# Designing an antibody Fv against ribosomal protein uS17c

A phenylalanine in a loop is the landmark of this site on small ribosomal subunit protein uS17c, and both chains of the starting Fv close around its ring. All structures and binding effects here are computed with a model, not measured.

Target sequence: MAKKETSGIVVSNKMNKTIVVAVKKQIPHKKYGKIITKTNKYYAHDSFNECCIGDRVKIQEIRPLSKNKRWNLIELITKK

Starting design: VH: QVQLVQSGAEVKKPGASVKVSCKASGYSSTNRAIHWVRQAPGQGLEYMGWILQSKDQTNYAQKFQGRVTMTRDTSISTVYMEVRRLRSDDTAVYYCATLRPTDNVWGQGTLVTVSS VL: DIVMTQSPSSLSASVGDRVTITCRASQNIEDNLHWYQHEPGKAPKLLIYAADNLAGGVTSRFSGSGSGTDFTLTISTLQPEDFATYYCLQAYSSIPTFGGGTKVDIK

Folding the sequences together gives this model.
């Protein structure tokens, strides 16, 4: 029911009003039992071009679910 | 706790200009767009435009192209919104705001009265 | 510009009523639709962001729904403090636009 939220680092802001956010996920390795880091990239809407590369952000899933897997920028976390 | 503090009320004659200031405090606002919205008496909210200090970028609603200029002074965390060639229908309360969901902060409003 | 058509323009309702306000966008704006409450003499207050998320500090009597072009704000049990004008705002495009507003009068 609730839209999914996740946090990550902006790795691209070259597209107008769109950022690419890298989100790291730690997954147990099935065979060895140790933790592996997997990085997924998400596209998010940044209507006012506020984000810079390296910013930490919170993004939220958009409804209806899209083949493009676009997300909303809901928070820019990097505050002093 | 970001705060946006605007300059005081102004009374102007038709044909003059007005420049309203909006000072941010609480933390740096250079990576936030500052939006300007007005409301004339008896009317709805009207979006005017935004300025992004960090990238020296402005964007104006079509109705205000050519009459409105937004500028910045990052050394004092202040943006300015100027309306030129004022008309009586520019009488309104003018607001500055940030519009992120978790950082939705509005200035107190500035009444600009245009009358002959 | 994306035109936001809001209805009704005004309504009168009793305390305790369920109130529904709608907003229609002239093009698909996904869920980038936000609802504001505005009382005379105060700055607008964000109620709902991204169609259906309750803003911090806002009573759960307010809820939002919709996506694409058709959006709804619902007040489940109208209270005396809900007397205000309500606006939708799209922030999908580089230039946001407000709906025309809905004035809610409480009888």
């Amino acid at each position: 029911m609730a839209k999914k939220e996740t946090s990550g680092i902006v790795v691209s802001n070259k597209m107008n009003k769109t950022i690419v956010v890298a989100v790291k996920k730690q997954i147990p390795h099935k065979k060895y039992g140790k933790i592996i880091t997997k990085t997924n990239k998400y596209y998010a809407h940044d209507s006012f071009n506020e984000c810079c590369i390296g910013d930490r952000v919170k993004i939220q899933e958009i409804r209806p679910l899209s083949k493009n897997k676009r997300w909303n920028l809901i928070e820019l976390i990097t505050k002093k | 706790q970001v705060q946006l503090v605007q300059s005081g009320a102004e009374v102007k004659k038709p044909g003059a200009s007005v420049k309203v200031s909006c000072k941010a405090s609480g933390y740096s606002s250079t990576n936030r767009a500052i939006h300007w919205v007005r409301q004339a008496p008896g009317q709805g909210l009207e979006y005017m435009g935004w300025i992004l200090q960090s990238k020296d970028q402005t964007n104006y609603a079509q109705k205000f192209q050519g009459r409105v200029t937004m500028t910045r002074d990052t050394s004092i965390s202040t943006v300015y919104m100027e309306v030129r060639r004022l008309r009586s229908d520019d009488t309104a309360v003018y607001y500055c705001a940030t519009l992120r969901p978790t950082d939705n902060v509005w200035g107190q409003g500035t009444l600009v009265t245009v009358s002959s | 510009d994306i035109v936001m058509t809001q209805s009704p323009s005004s309504l009168s309702a009793s305390v305790g009523d369920r109130v529904t306000i709608t907003c229609r966008a002239s093009q698909n704006i996904e869920d980038n639709l936000h609802w504001y409450q505005h009382e005379p003499g105060k700055a607008p207050k964000l109620l709902i962001y991204a169609a259906d998320n309750l803003a911090g500090g806002v009573t759960s009597r307010f809820s939002g729904s919709g996506s694409g072009t058709d959006f709804t704000l619902t007040i489940s049990t109208l209270q005396p403090e809900d007397f205000a004008t309500y606006y939708c705002l799209q922030a999908y495009s580089s230039i946001p636009t407000f709906g025309g507003g809905t004035k809610v009068d409480i009888k």

Numbering is sequential along each chain, not by an antibody scheme. Binder residues are labelled VH or VL; unlabelled residues belong to the target.

That phenylalanine, F48, sits among VH A33, VH H35, VH W50 and VL P96. Nearby, E50 pairs with VH R100, while acidic VL residues meet K3 and R70. Each candidate is built on the running best, initially the starting design.

## Candidate 1

The edits are VH S to R at position 54 and VL Y to F at position 92. Predicted affinity stays about the same. In CDR-H2, where serine has no steady contact, arginine hydrogen-bonds to the E50 backbone, rests against C52 and forms a salt bridge with D55. In CDR-L3, phenylalanine keeps the backbone hydrogen bonds to H45 and S47 but loses tyrosine's packing against H45. Neither edit is kept.

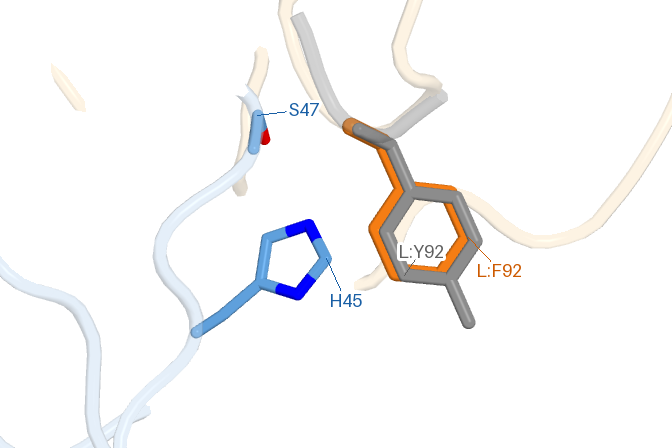
VL Y to F at position 92 beside H45 and S47, with the old side chain gray, the new one orange and target residues blue. The close-ups each come from a single predicted structure, whose polar contacts are dashed; some don't hold up in repeat predictions, and the text doesn't count them.

## Candidate 2

VH L to F at position 52 comes with VH R to S at position 100. Note that this pair is expected to weaken the complex greatly. The variant cannot be placed reliably, so its contacts are unknown. Serine cannot reproduce the CDR-H3 arginine's salt bridge with E50, and phenylalanine may crowd the same glutamate. Both edits are dropped.

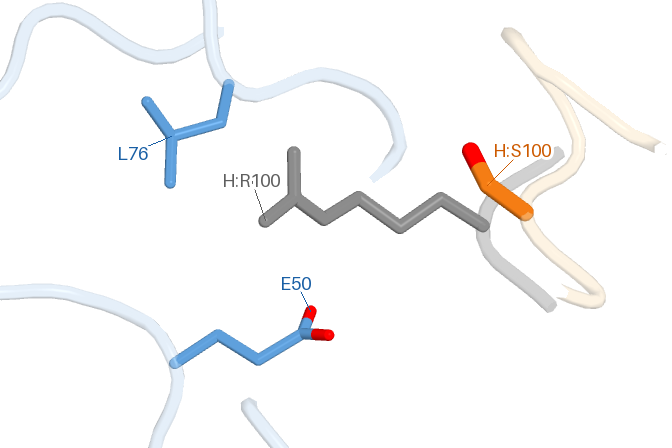
VH R to S at position 100, overlaid on the earlier pose, with E50 and L76.

## Candidate 3

This candidate combines VH T to S at position 102 with VL Y to W at position 92. According to the model, binding likely changes little. Serine retains threonine's hydroxyl, its hydrogen bond to the I74 backbone and its contact with E75. Tryptophan, like tyrosine, lies against H45 and preserves the backbone hydrogen bonds. The running best stands.

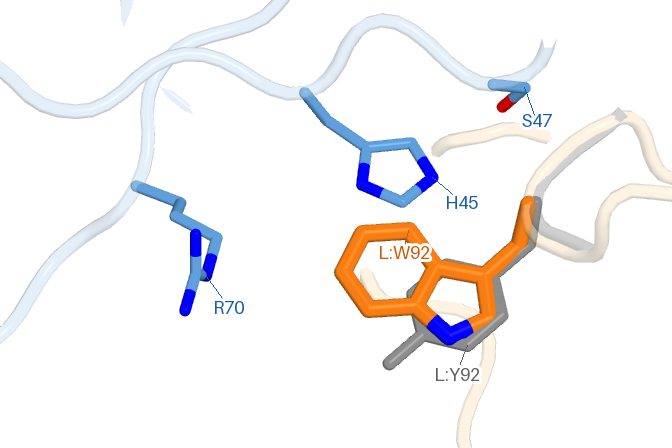
VL Y to W at position 92, with H45, S47 and R70.

## Candidate 4

Here the edits are VH R to Y at position 32 and VL E to Q at position 30. The variant shows essentially unchanged predicted binding. Either CDR-H1 residue only grazes E50. In CDR-L1, neutral glutamine still touches I62 but gives up the R70 salt bridge, suggesting that this charge pair is dispensable. Neither edit is retained.

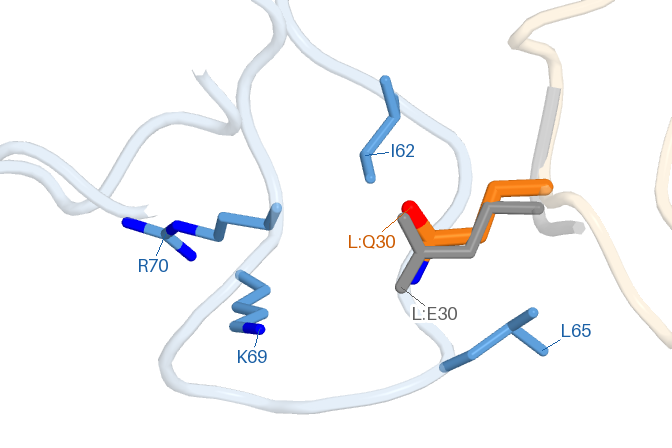
VL E to Q at position 30, with I62, L65, K69 and R70.

## Candidate 5

With VH L to W at position 52 and VH P to A at position 101, modelled affinity will probably decrease sharply. No dependable pose emerges. Tryptophan may be too large for leucine's place against E50, and proline, though it hardly reaches I74, may help shape CDR-H3. The starting design stays.

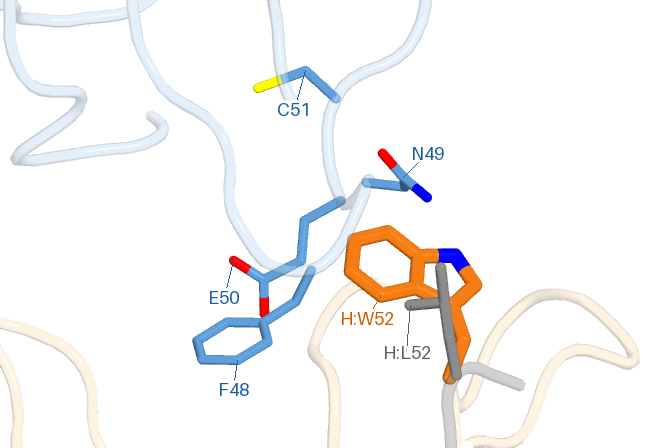
VH L to W at position 52, overlaid on the earlier pose, with F48, N49, E50 and C51.

## Candidate 6

VH A to R at position 33 accompanies VL D to E at position 31. Predicted affinity goes down steeply, and the binding geometry is uncertain. Alanine fits against F48 and E50, where arginine probably lacks room. Aspartate pairs with K3 and hydrogen-bonds to N72 and the R63 backbone; glutamate keeps the charge but may overreach. Both edits are discarded.

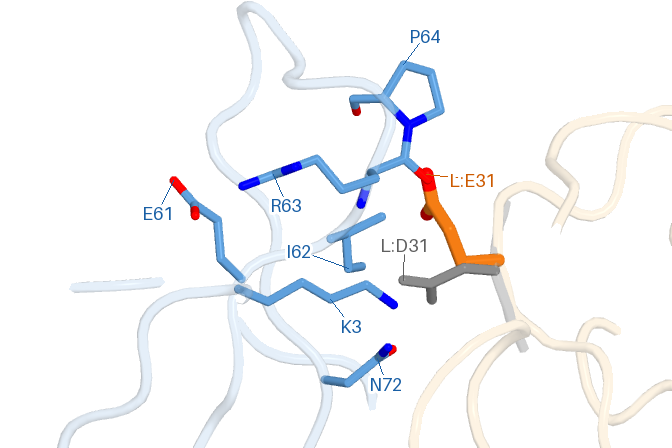
VL D to E at position 31, overlaid on the earlier pose, with K3, I62, R63 and N72.

## Candidate 7

The edits are VH P to W at position 101 and VL Y to Q at position 92. They are expected to leave the complex about as stable. Tryptophan merely brushes L73 and I74, adding little over proline. Glutamine loses the ring contact with H45 but keeps the backbone hydrogen bonds, which evidently need no particular side chain. Neither edit carries forward.

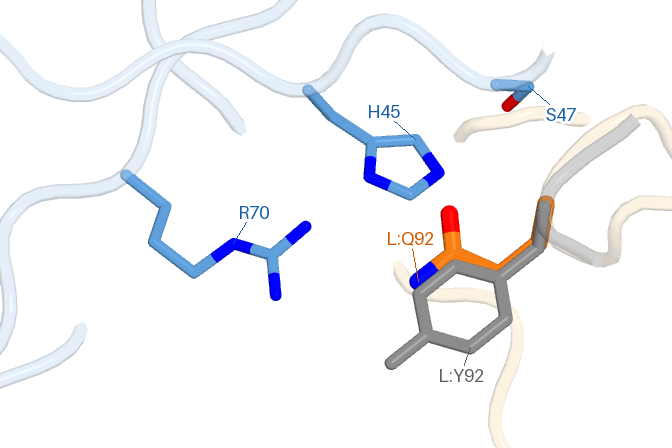
VL Y to Q at position 92, with H45, S47 and R70.

## Candidate 8

VH W to I at position 50 is paired with VL Y to W at position 49. From what the model says, this likely diminishes binding. Without a trustworthy pose, only the old contacts offer clues: isoleucine removes a broad aromatic surface from F48, while tryptophan enlarges a framework residue that just reaches I74. The running best is unchanged.

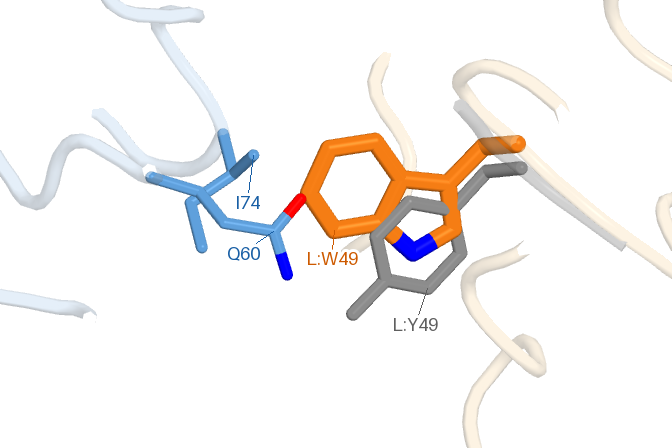
VL Y to W at position 49, overlaid on the earlier pose, with Q60 and I74.

## Candidate 9

This candidate carries VH R to K at position 32 and VL D to G at position 31. It shows poorer predicted binding, and its placement is unsure. Lysine conserves the charge of a residue scarcely touching E50. Glycine removes the carboxylate that engages K3, making it the likelier cause, though the edits are not separated. Neither is kept.

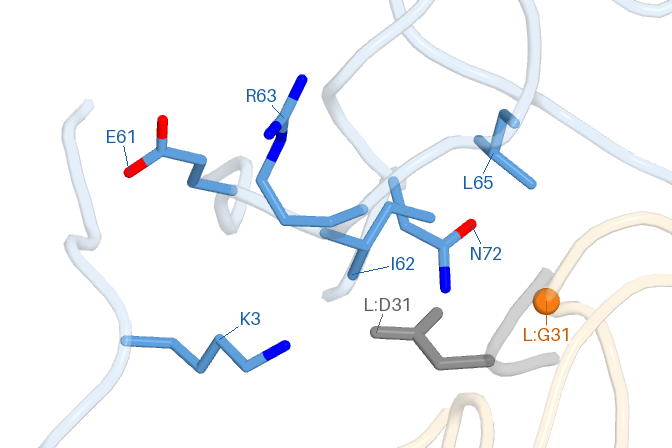
VL D to G at position 31, with K3, I62, R63 and N72.

## Candidate 10

Given VL N to H at position 53 and VL A to L at position 91, computed affinity will probably decrease. The new contacts are unresolved. Histidine may disturb the CDR-L2 hydrogen bond to Q60, and leucine may crowd the spot where alanine's backbone bonds to S47. Both are set aside.

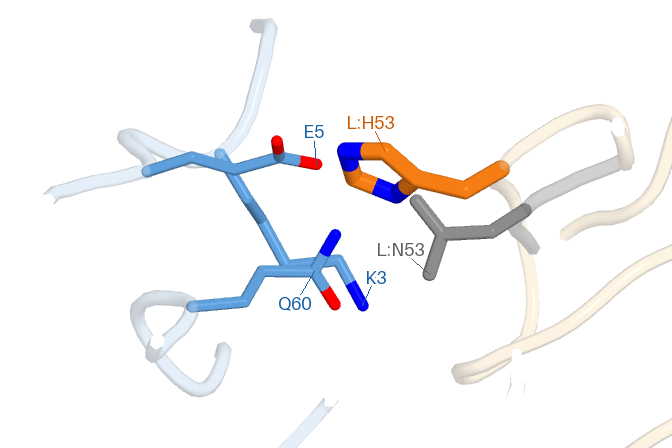
VL N to H at position 53, with K3, E5 and Q60.

## Candidate 11

CDR-H1 receives VH N to K at position 31 and VH H to Y at position 35. Predicted affinity goes down markedly, with no convincing pose. Asparagine only skims E50 and L76, whereas histidine lies directly against F48, so the larger tyrosine may obstruct that ring's pocket. The starting design remains the running best.

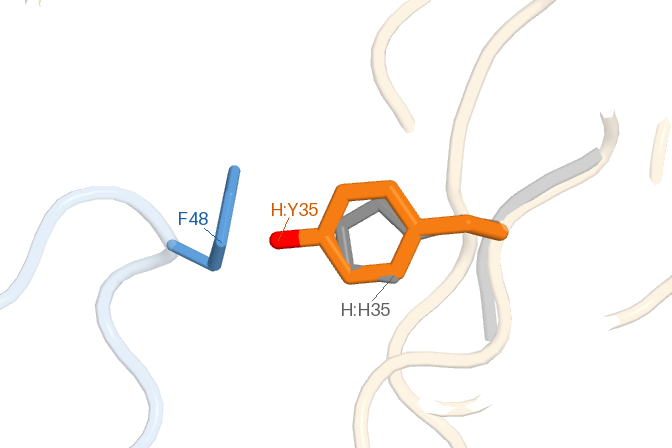
VH H to Y at position 35, overlaid on the earlier pose, with F48.

## Candidate 12

VH S to R at position 54 comes with VL N to L at position 32. Note that the pair is expected to strengthen the complex. In CDR-L1, asparagine's faint contacts give way to leucine packed against H45, I62 and N72, although VL D31 loses its hydrogen bond to N72. Arginine again engages E50, C52 and D55. Those same contacts bring no net gain in candidate 1, hinting that leucine's nonpolar bulk matters, but neither edit is tested alone. This becomes the running best.

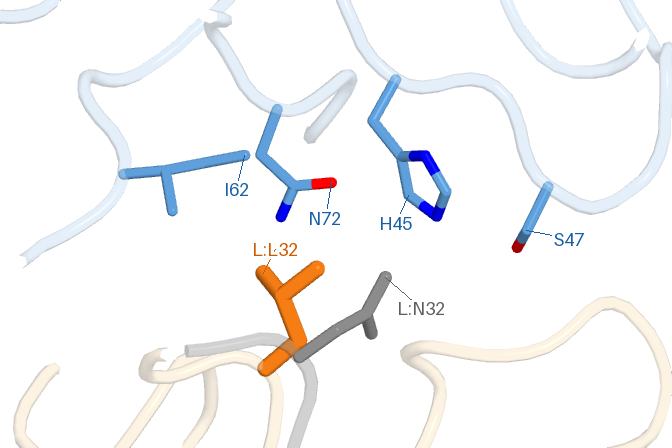
VL N to L at position 32, with H45, S47, I62 and N72.

## Candidate 13

The edits are VH Y to E at position 27 and VH H to V at position 35. The model indicates that they likely diminish binding. In the running best, the CDR-H1 tyrosine spans T78 and K80; glutamate keeps only T78, despite a charge that might suit lysine. Valine still touches F48, though perhaps less snugly than histidine. Neither edit is adopted.

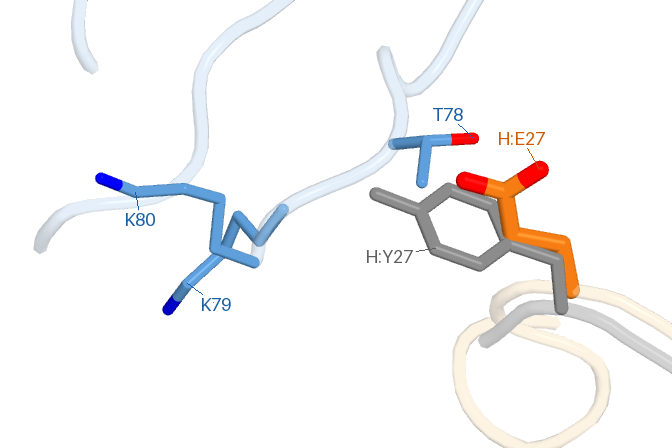
VH Y to E at position 27, with T78, K79 and K80.

## Candidate 14

VH H to V at position 35 now joins VH P to V at position 101. The variant shows much poorer predicted binding and no settled pose. The edits replace residues resting against F48 and I74, respectively. Candidate 7 tolerates losing proline, while every candidate lacking this histidine suffers, so suspicion leans toward VH position 35. Candidate 12 stands.

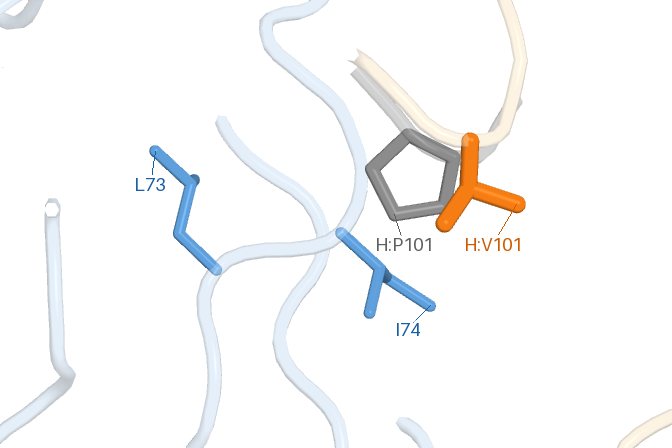
VH P to V at position 101, with L73 and I74.

## Candidate 15

With VH Y to D at position 27 and VH W to I at position 50, modelled affinity will probably fall a long way. The new arrangement is uncertain, but both edits remove aromatic surface, one from T78 and K80, the other from F48. Lost packing would also fit candidates 8 and 13. Both edits are dropped.

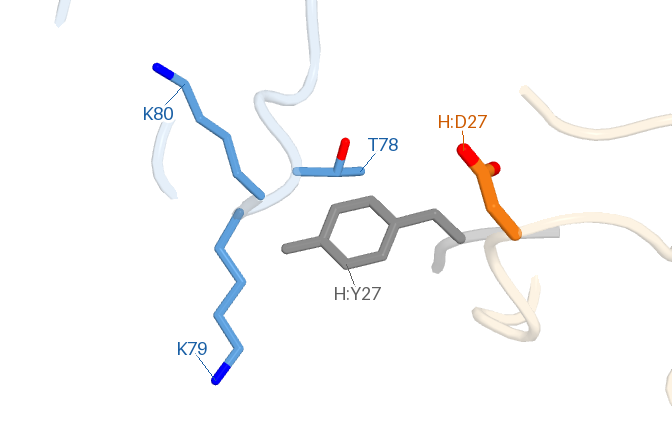
VH Y to D at position 27, overlaid on the earlier pose, with T78, K79 and K80.

## Candidate 16

This candidate has VH L to I at position 52 and VL D to I at position 31. Predicted affinity goes down sharply. The VH isoleucine keeps contact with E50 but loses N49. The VL isoleucine lies against I62, R63 and now L65, but forfeits the K3 salt bridge and hydrogen bonding to the R63 backbone. Added packing seems a poor substitute for those polar links. The running best holds.

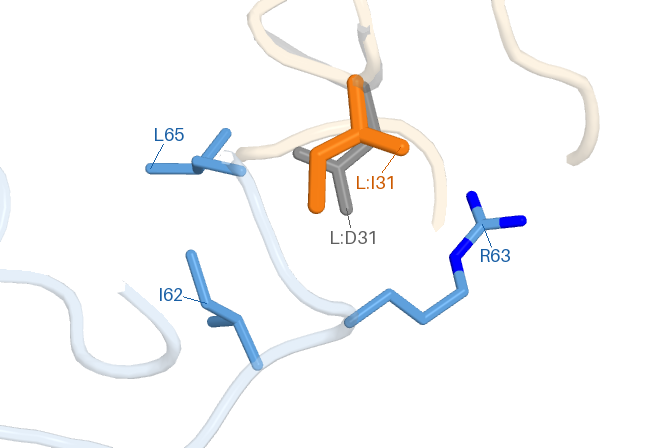
VL D to I at position 31, with the old binder overlaid on the new pose, near I62, R63 and L65.

## Candidate 17

VH T to L at position 102 accompanies VL N to T at position 53. Together they are expected to strengthen the complex. Leucine gives up threonine's side-chain hydrogen bonds but keeps the backbone-to-backbone bond with I74, and settles against K58, I74 and E75. Even charged side chains have carbon stems, which plausibly suit leucine. The VL threonine preserves the hydrogen bond to Q60. Both edits enter the running best, their separate contributions unknown.

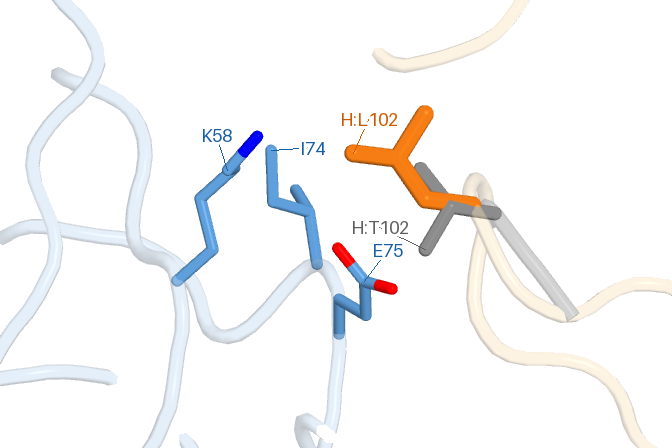
VH T to L at position 102, with K58, I74 and E75.

## Candidate 18

The edits are VH N to K at position 31 and VH D to S at position 103. By the model's account, they likely enhance binding. Direct contacts explain little: lysine, like asparagine, only grazes the target, and serine loses aspartate's faint touch on I74. Elsewhere, VH R100 gains contact with I74 and a hydrogen bond to the L73 backbone, while VL A91 loses its bond to S47. Both edits make VH more positive, which may suit E50 and D55. Both are kept, and lysine's presence here suggests that the tyrosine is the problem in candidate 11.

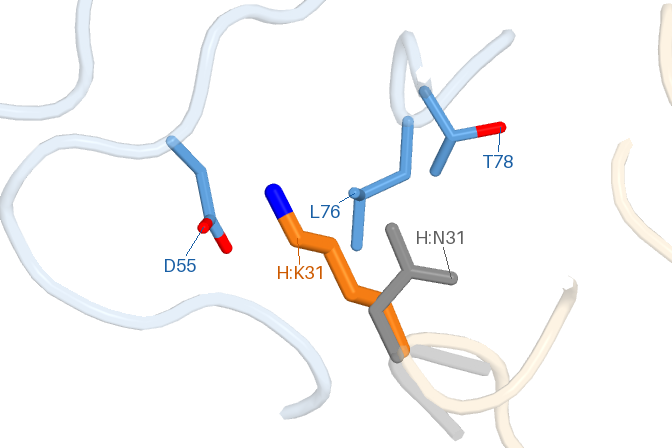
VH N to K at position 31, with D55, L76 and T78.

## What this target wants

Candidate 18 is the overall best, with predicted binding far better than the start. It carries VH K31, VH R54, VH L102, VH S103, VL L32 and VL T53.

Final design: VH: QVQLVQSGAEVKKPGASVKVSCKASGYSSTKRAIHWVRQAPGQGLEYMGWILQRKDQTNYAQKFQGRVTMTRDTSISTVYMEVRRLRSDDTAVYYCATLRPLSNVWGQGTLVTVSS VL: DIVMTQSPSSLSASVGDRVTITCRASQNIEDLLHWYQHEPGKAPKLLIYAADTLAGGVTSRFSGSGSGTDFTLTISTLQPEDFATYYCLQAYSSIPTFGGGTKVDIK

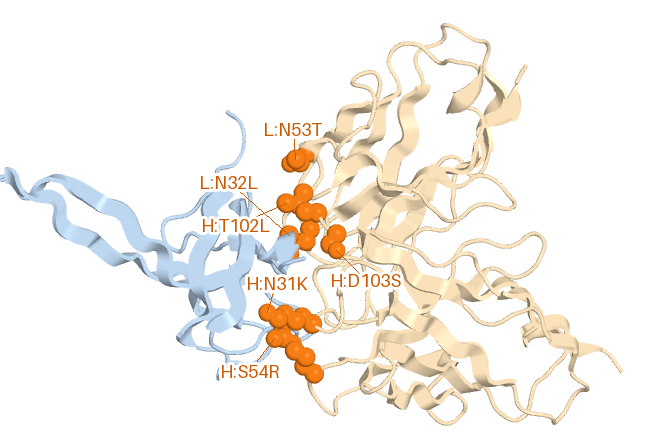
The final complex, with the target pale blue, the binder pale orange and side chains that differ from the start as orange spheres.

Because edits come in pairs, preferences at single positions are inferences. The predictions favor enclosing F48 with VH H35, VH W50 and VL P96, and keeping small VH A33 and aliphatic VH L52 beside E50. They favor complementary charges: VH R100 against D46 and E50, VH R54 against D55, and VL D31 and VL D52 against K3. They also favor nonpolar packing, with leucine at VL position 32 by H45 and I62, leucine at VH position 102 by I74, and aromatic VH Y27 along the target's C-terminal tail.

VL positions 30 and 92 appear forgiving. The predictions argue against reshaping the F48 pocket, adding bulk at VH positions 33 or 52, putting an acid at VH position 27, removing VH R100, or replacing VL D31, even with glutamate.